# A minibinder against a GNAT family acetyltransferase

The target is an acetyltransferase (GNAT) family protein from Candidatus Izimaplasma.

Target sequence: MYEVKFINSMDEFLDATQIILLLKDQMEYIGSPKTNEQLMKTIQLAFKQENAYLLVISDNSHVIGFAFFNIAIGMESAGKYLWLNEMHIHKNYRSKGYGKILFEEMRKWCEENQVVRIMGMADDSEERTKNFYKQQGAEIYKQDIISFKLKK

Starting binder: SGASIDDPEGRARMRETAREARAAKRAGDDEEIRYILIEFMVSPLTYDDLIPFIEVLSRASDIGSAVDAFDRLARSY

In silico complex, binder last:
Amino acid sequence: MYEVKFINSMDEFLDATQIILLLKDQMEYIGSPKTNEQLMKTIQLAFKQENAYLLVISDNSHVIGFAFFNIAIGMESAGKYLWLNEMHIHKNYRSKGYGKILFEEMRKWCEENQVVRIMGMADDSEERTKNFYKQQGAEIYKQDIISFKLKK
Amino acid sequence: SGASIDDPEGRARMRETAREARAAKRAGDDEEIRYILIEFMVSPLTYDDLIPFIEVLSRASDIGSAVDAFDRLARSY
């Protein structure tokens, strides 16, 4: 019924379209709205990178959700780790187990690719999000984020 | 948040998109076809409005036949 796959080009334009719409909704929800052009450009940049990945779960041709992540080298991890930049399930498919399926496929991929840790951030106020990751076995703890906005 | 596909502005925009896509197809410009179709589908449609386009276009075997499928769907409105 569902399919999980990586996409790596705009040749999968139906998937790309639906992901752009989901990202647009997500960016607006977190208070950082983006234009279609900004999102398309960022996705195309990711397709050119060796370390950026877009994993999609779909029902036939309808995107259920996606995970966008980057692989990095961490001295603390003593190896490769996955930074989960965005993970989103379409509102019509939530609470039906698709998030767990998507996460488990990502975990399986990590095992096959010698990735030793999955890391990400959850807004402190987002209890459902934090509970989802706890159910997947996450340890959740607080640290300050140090951020510098740089001119282009 | 854009115009509904069911009103005159939505229908006009859909038909203009079909015309542009057909022109890009005649020119053999597959990349331009993708941009034209993506721009249409991401800007004005709700997810519910998008469903018929996903279902019809998913059956196309290549980008050229996707243009034909889009054009047929556009004419049905």

All structures and binding changes here are a model's predictions, not laboratory measurements.

## The faces of binder helices 2 and 3

The first mutant swaps E to S at position 39 and I to L at position 54. E39 grazes target M40, while I54 packs against target Q18, S61 and H62. Predicted affinity falls, and the model finds no reliable pose. Leucine branches differently from isoleucine and may fit less well, but the serine could equally be responsible. The starting design remains the reference.

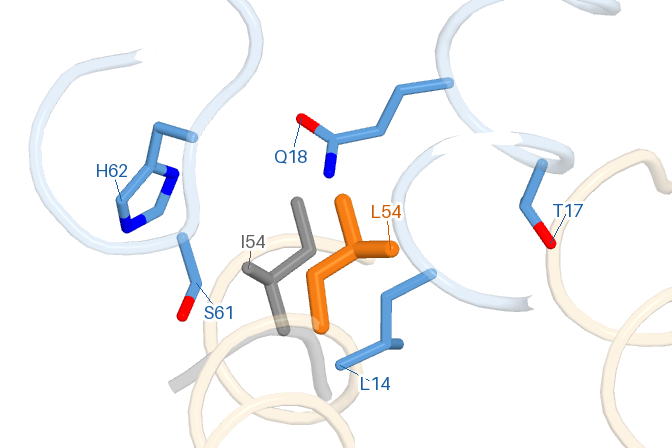
I to L at position 54, overlaid on the reference pose near target L14, Q18, S61 and H62, with the old side chain gray, the new one orange and the target blue. These views use one predicted model apiece and draw its polar contacts as dashes; the text counts only contacts that most of the models share.

Next come Y to F at position 47, L to V at 50 and S to R at 58, all in helix 3. Y47 has no consistent contact, L50 brushes target L21, and S58 hydrogen-bonds to target S61. The combination is predicted to strengthen binding and becomes the reference. F47 settles against target L22, V63, I64 and H90, and V50 against L21. R58 lies on target L14 and bonds to the S61 backbone. Broader nonpolar packing probably outweighs a lost salt bridge from binder R34 to target D11, though no single swap can be credited.

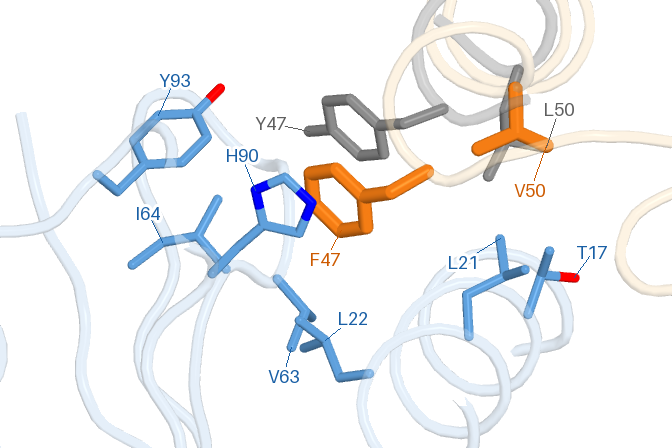
Y to F at position 47 and L to V at 50, with target L21, L22, V63, I64 and H90.

## Around target F13 and N36

In helix 2, a mutant pairs E to T at position 39 with V to K at 42. E39 now just reaches target N36, and V42 sits among target T17, I20, L21 and N36. Binding is predicted to be much weaker, with no dependable pose. A long, charged lysine probably suits this partly enclosed site poorly.

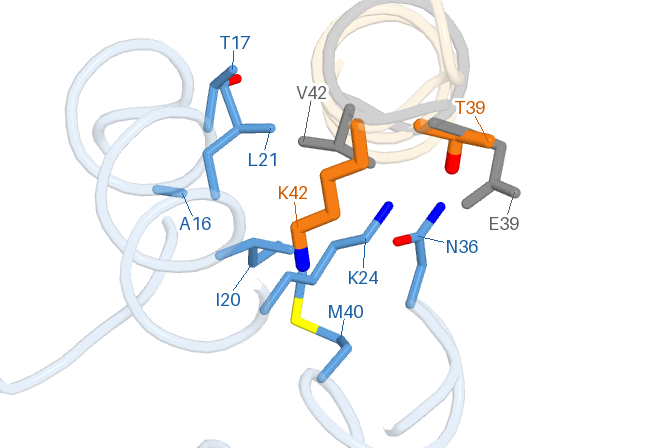
V to K at position 42 and E to T at 39, overlaid on the reference pose near target T17, I20, L21 and N36.

Binder L37 and A66 both rest on target F13. Swapping L to Y at position 37 and A to E at 66 makes the design far less likely to bind, by the model, and its placement becomes uncertain. Added bulk, a carboxylate against the aromatic ring, or both could be at fault.

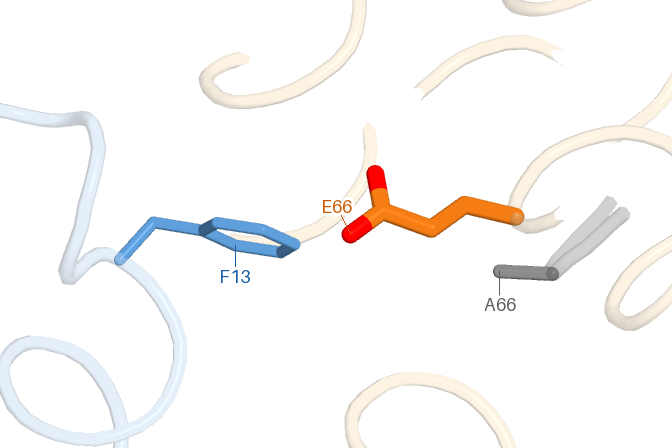
A to E at position 66, beside target F13.

Another mutant combines E to M at position 39, M to A at 41 and S to D at 43. M41 covers target F13 and T17, while E39 and S43 skim target N36. Predicted affinity drops sharply, and no clear pose emerges. Alanine may leave a gap where methionine packs, although the other swaps could contribute.

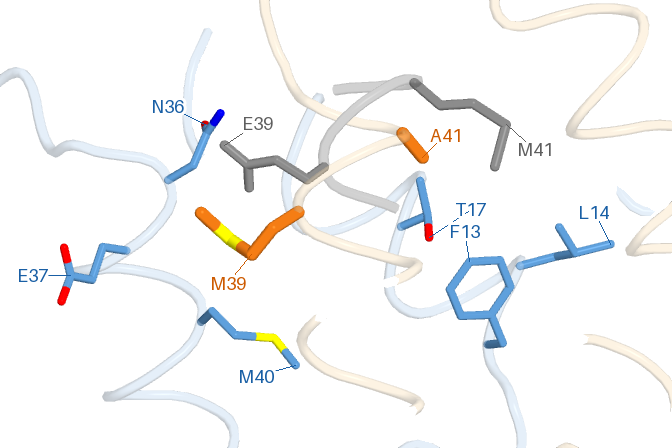
M to A at position 41 and E to M at 39, with target F13, T17, N36 and M40.

## Along helix 3 and across to helix 2

Binder T46, in a loop, lightly touches target L21, and I54 lies against target L14, Q18 and H62. The swaps T to S at position 46 and I to D at 54 are expected to hurt badly. The model cannot place this mutant reliably, perhaps because aspartate must shed water to occupy a site previously filled by hydrocarbon.

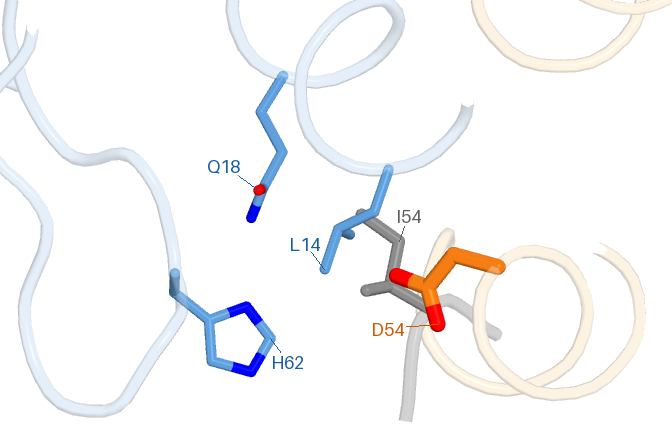
I to D at position 54, with target L14, Q18 and H62.

A single swap, V to P at position 50, replaces a side chain resting on target L21. It is predicted to weaken binding and leaves the pose unresolved. Proline lacks a backbone NH, so it may distort helix 3 as well as alter the packing.

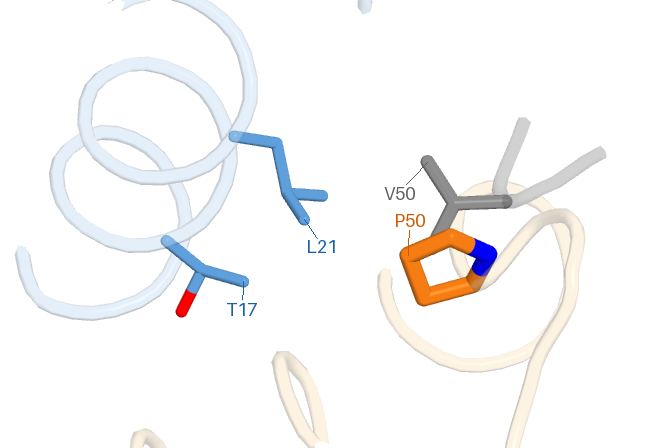
V to P at position 50, near target T17 and L21.

The next mutant carries E to S at position 39, I to K at 51 and L to E at 57. E39 is at the edge of target N36, I51 packs on target H62, and L57 meets target F13 and L14. The design is predicted to bind far more weakly, without a settled pose. Replacing nonpolar contacts with charges is the likely cost.

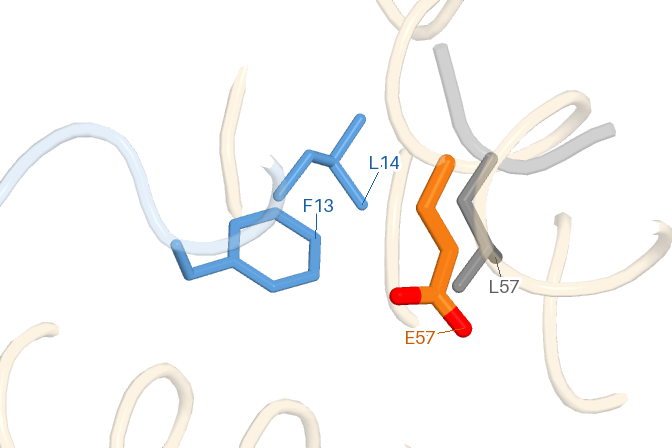
L to E at position 57, overlaid on the reference pose beside target F13 and L14.

Back in helix 2, I to A at position 38 accompanies E to Y at 39. I38 spans target F13 and M40, next to E39's slight contact with target N36. Predicted affinity falls. A38 keeps only F13, and Y39 takes over M40. Binder R34 regains its salt bridge, but the V42 backbone loses its bond to target K24, and F47 leaves target L22. The binder may be shifting to a poorer overall fit.

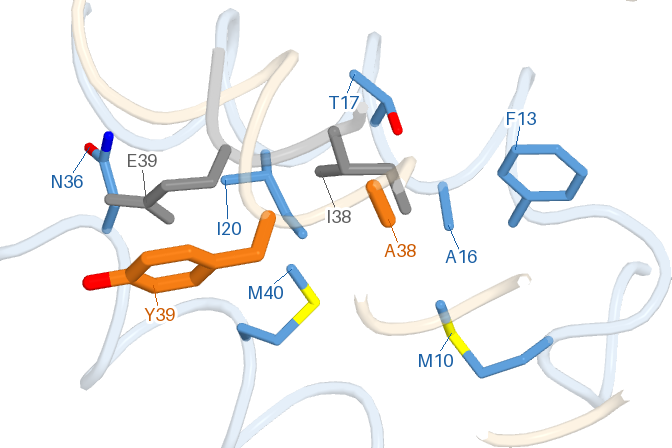
I to A at position 38 and E to Y at 39, with target F13, N36 and M40.

Binder D48 hydrogen-bonds to target N92, and E55 both bonds to and packs on target H62. With D to S at position 48 and E to A at 55, the design is much less likely to bind, by the model, which gives no trustworthy pose. The shorter side chains probably cannot reach these polar partners, though which loss matters more is unknown.

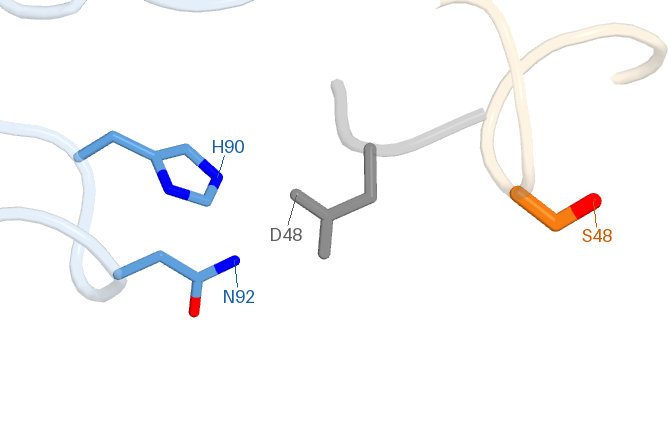
D to S at position 48, overlaid on the reference pose near target H90 and N92.

## Helix 2 and the target's first helix

A further mutant swaps I to V at position 38 and V to T at 42. I38 contacts target F13 and M40, and V42 contacts target T17, I20, L21 and N36. The pair is expected to help, and both swaps enter the reference. V38 stays on F13. T42 retains the packing on T17, I20 and L21 and adds a hydrogen bond to N36. Threonine's valine-like shape and added hydroxyl plausibly suit this mixed site, but its effect is not separated from that of V38.

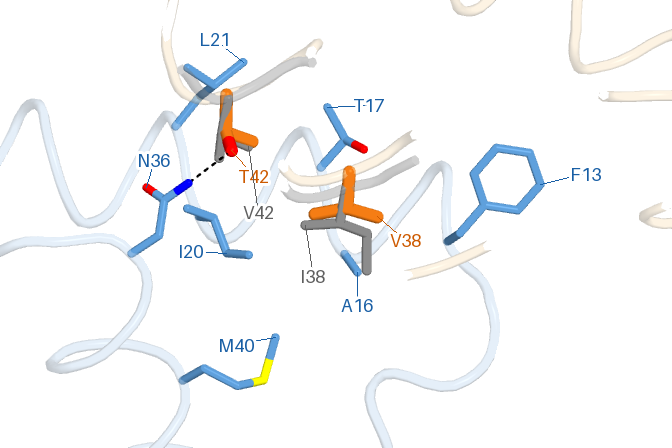
V to T at position 42 and I to V at 38, with target F13, T17, I20, L21, N36 and M40.

R to K at position 34 alters a residue now lying against target F13. Predicted affinity is essentially unchanged, so the reference keeps arginine. K34 packs on the same ring, suggesting that either side chain's hydrocarbon stem serves here.

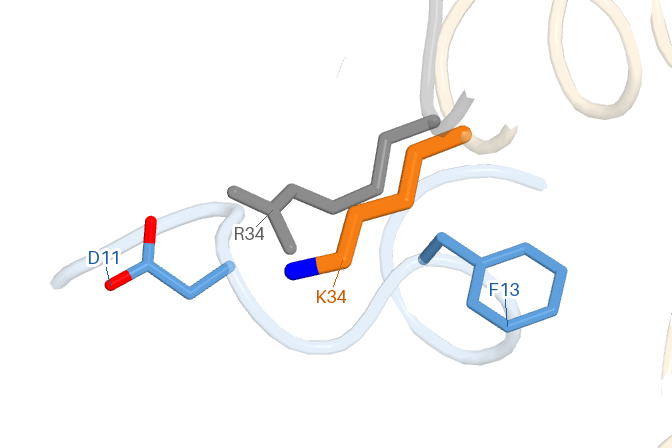
R to K at position 34, near target D11 and F13.

Then M to R at position 41 is paired with R to E at 58. M41 packs on target F13 and T17, while R58 contacts target L14 and S61. The swaps are predicted to weaken binding greatly, and the pose is undetermined. Arginine may put a charge into a mostly nonpolar contact, and glutamate may be repelled by the acidic residues on this target helix.

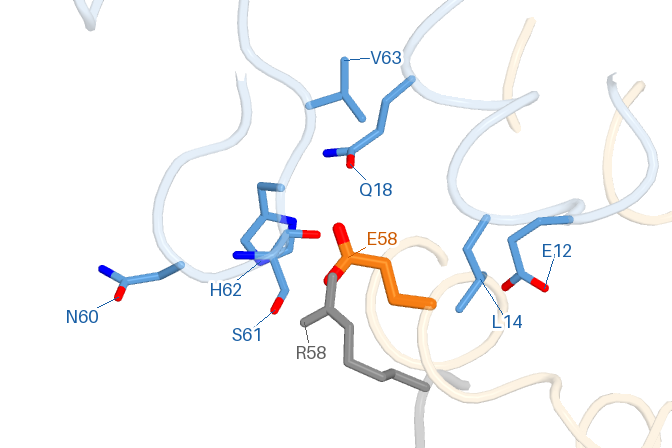
R to E at position 58, overlaid on the reference pose near target E12, L14, Q18 and S61.

## The patches at target L22 and F13

Binder V38 rests on target F13, and F47 lies among target L22, V63, I64, H90 and Y93. Swapping V to L at position 38 and F to D at 47 sends predicted affinity steeply down, with no credible pose. Aspartate probably cannot replace a ring on this largely hydrophobic patch, and leucine may add a misfit of its own.

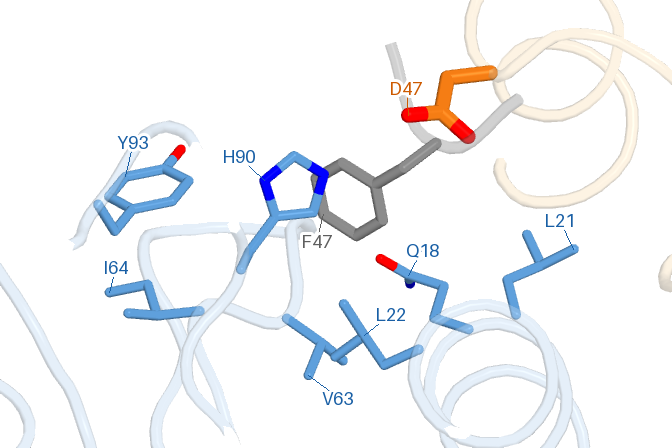
F to D at position 47, with target L22, V63, I64, H90 and Y93.

The same ring is changed alone by F to Y at position 47, which restores the starting residue. This mutant is predicted to bind more tightly and becomes the reference. Y47 packs on target Q18, L22, V63 and H90 and hydrogen-bonds to the V63 backbone. The hydroxyl likely anchors the ring. Since tyrosine makes no lasting contact in the starting design, its value seems to depend on the surrounding swaps.

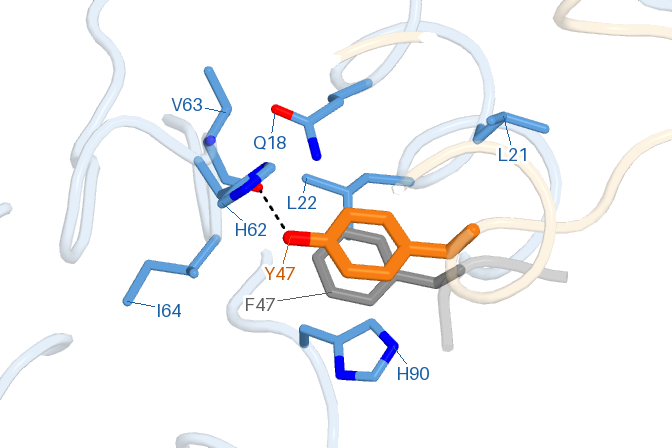
F to Y at position 47, with target Q18, L22, V63 and H90.

Next are V to I at position 38, T to E at 42 and E to I at 55. V38 touches target F13 and M40, while T42 and E55 hydrogen-bond to target N36 and H62, respectively. The set is expected to hurt severely, and the model settles on no pose. Isoleucine at 38 is tolerated in earlier references, so suspicion falls on a charge crowded into position 42 or the lost bond at 55.

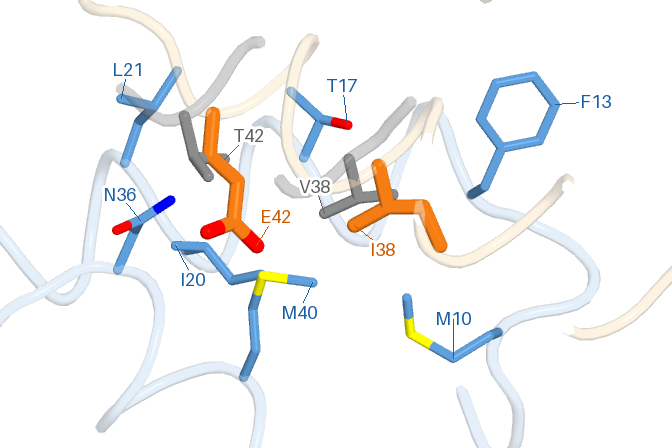
T to E at position 42 and V to I at 38, overlaid on the reference pose near target F13, T17, I20, L21 and N36.

R to K at position 34 returns, now with A to V at 66 in helix 4. Here R34 packs on target D11 and F13, and A66 scarcely reaches F13. Predicted affinity rises, and the reference takes both swaps. V66 packs on F13, while K34 contacts target M10 and F13 and forms a salt bridge with D11. Binder R58 also pairs with target D15. The lysine swap alone is neutral in an earlier reference, which hints that valine's added bulk matters without proving it.

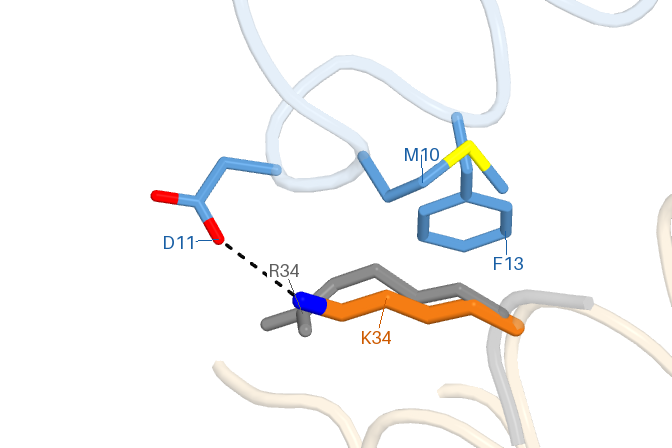
R to K at position 34, with target M10, D11 and F13.

Another mutant combines Y to D at position 35, E to F at 39 and Y to F at 47. Y35 packs on target M10 and Q44 and bonds to Q44, E39's backbone bonds to target N36, and Y47 bonds to the target's V63 backbone. Binding is predicted to be far weaker, with no convincing pose. Phenylalanine at 47 supports a pose in earlier references, so the helix 2 swaps probably account for much of the loss.

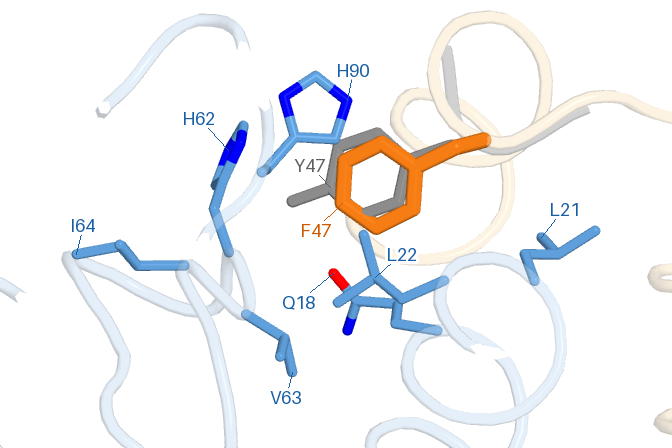
Y to F at position 47, with target Q18, L22, V63 and H90.

The swaps Y to L at position 47 and V to A at 66 replace a ring lying on target Q18, L22 and H90 and a valine on target F13. Predicted affinity falls a long way. L47 still packs on target Q18, L21, L22 and H90 but cannot bond to the V63 backbone, and A66 loses steady contact. Binder I54 and E55 also stop packing on target H62, suggesting a wider loosening.

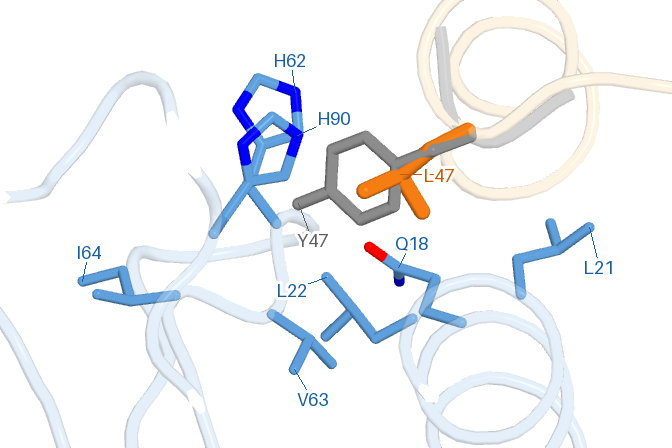
Y to L at position 47, with target Q18, L21, L22, V63 and H90.

## The interface as a whole

The best design is the reference containing K34 and V66. It also carries V38, T42, V50 and R58, with tyrosine back at 47. It is predicted to bind much more tightly than the start, and the model is confident in its interface.

Final binder: SGASIDDPEGRARMRETAREARAAKRAGDDEEIKYILVEFMTSPLTYDDVIPFIEVLRRASDIGSVVDAFDRLARSY

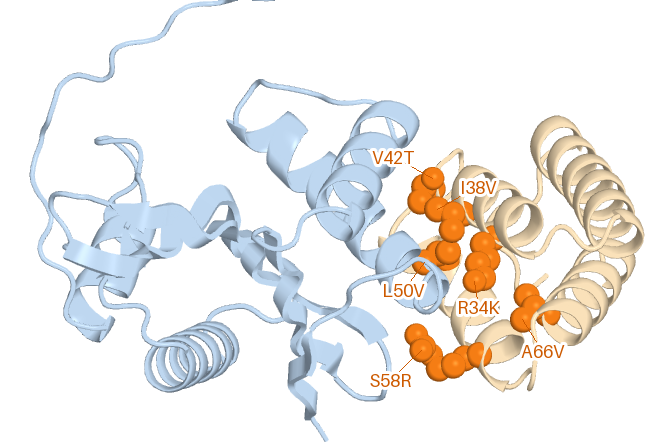
The final complex, with the target pale blue, the binder pale orange and side chains that differ from the start shown as orange spheres.

The predictions favor nonpolar cover for target F13, L14 and T17, supplied by binder L37, V38, M41, I54, L57, I63 and V66. Target L21 is met by compact, branched side chains: V50, and T42, whose hydroxyl also reaches target N36. Position 47 does best with tyrosine, which combines packing on target L22 and H90 with a bond to the V63 backbone, a preference over phenylalanine shown by a single swap.

Around these contacts, the favored design places positive K34 and R58 opposite target D11 and D15, Y35 against target Q44, and I51 and E55 against target H62.

The predictions argue against proline at binder position 50, charges at packing positions 41, 42, 47, 51, 54, 57 and 66, and shortening the polar side chains at 48 and 55. Every mutant altering E39 also fares worse, which its light contacts do not explain. Apart from the proline, these warnings come from combined swaps, so each position's share remains uncertain.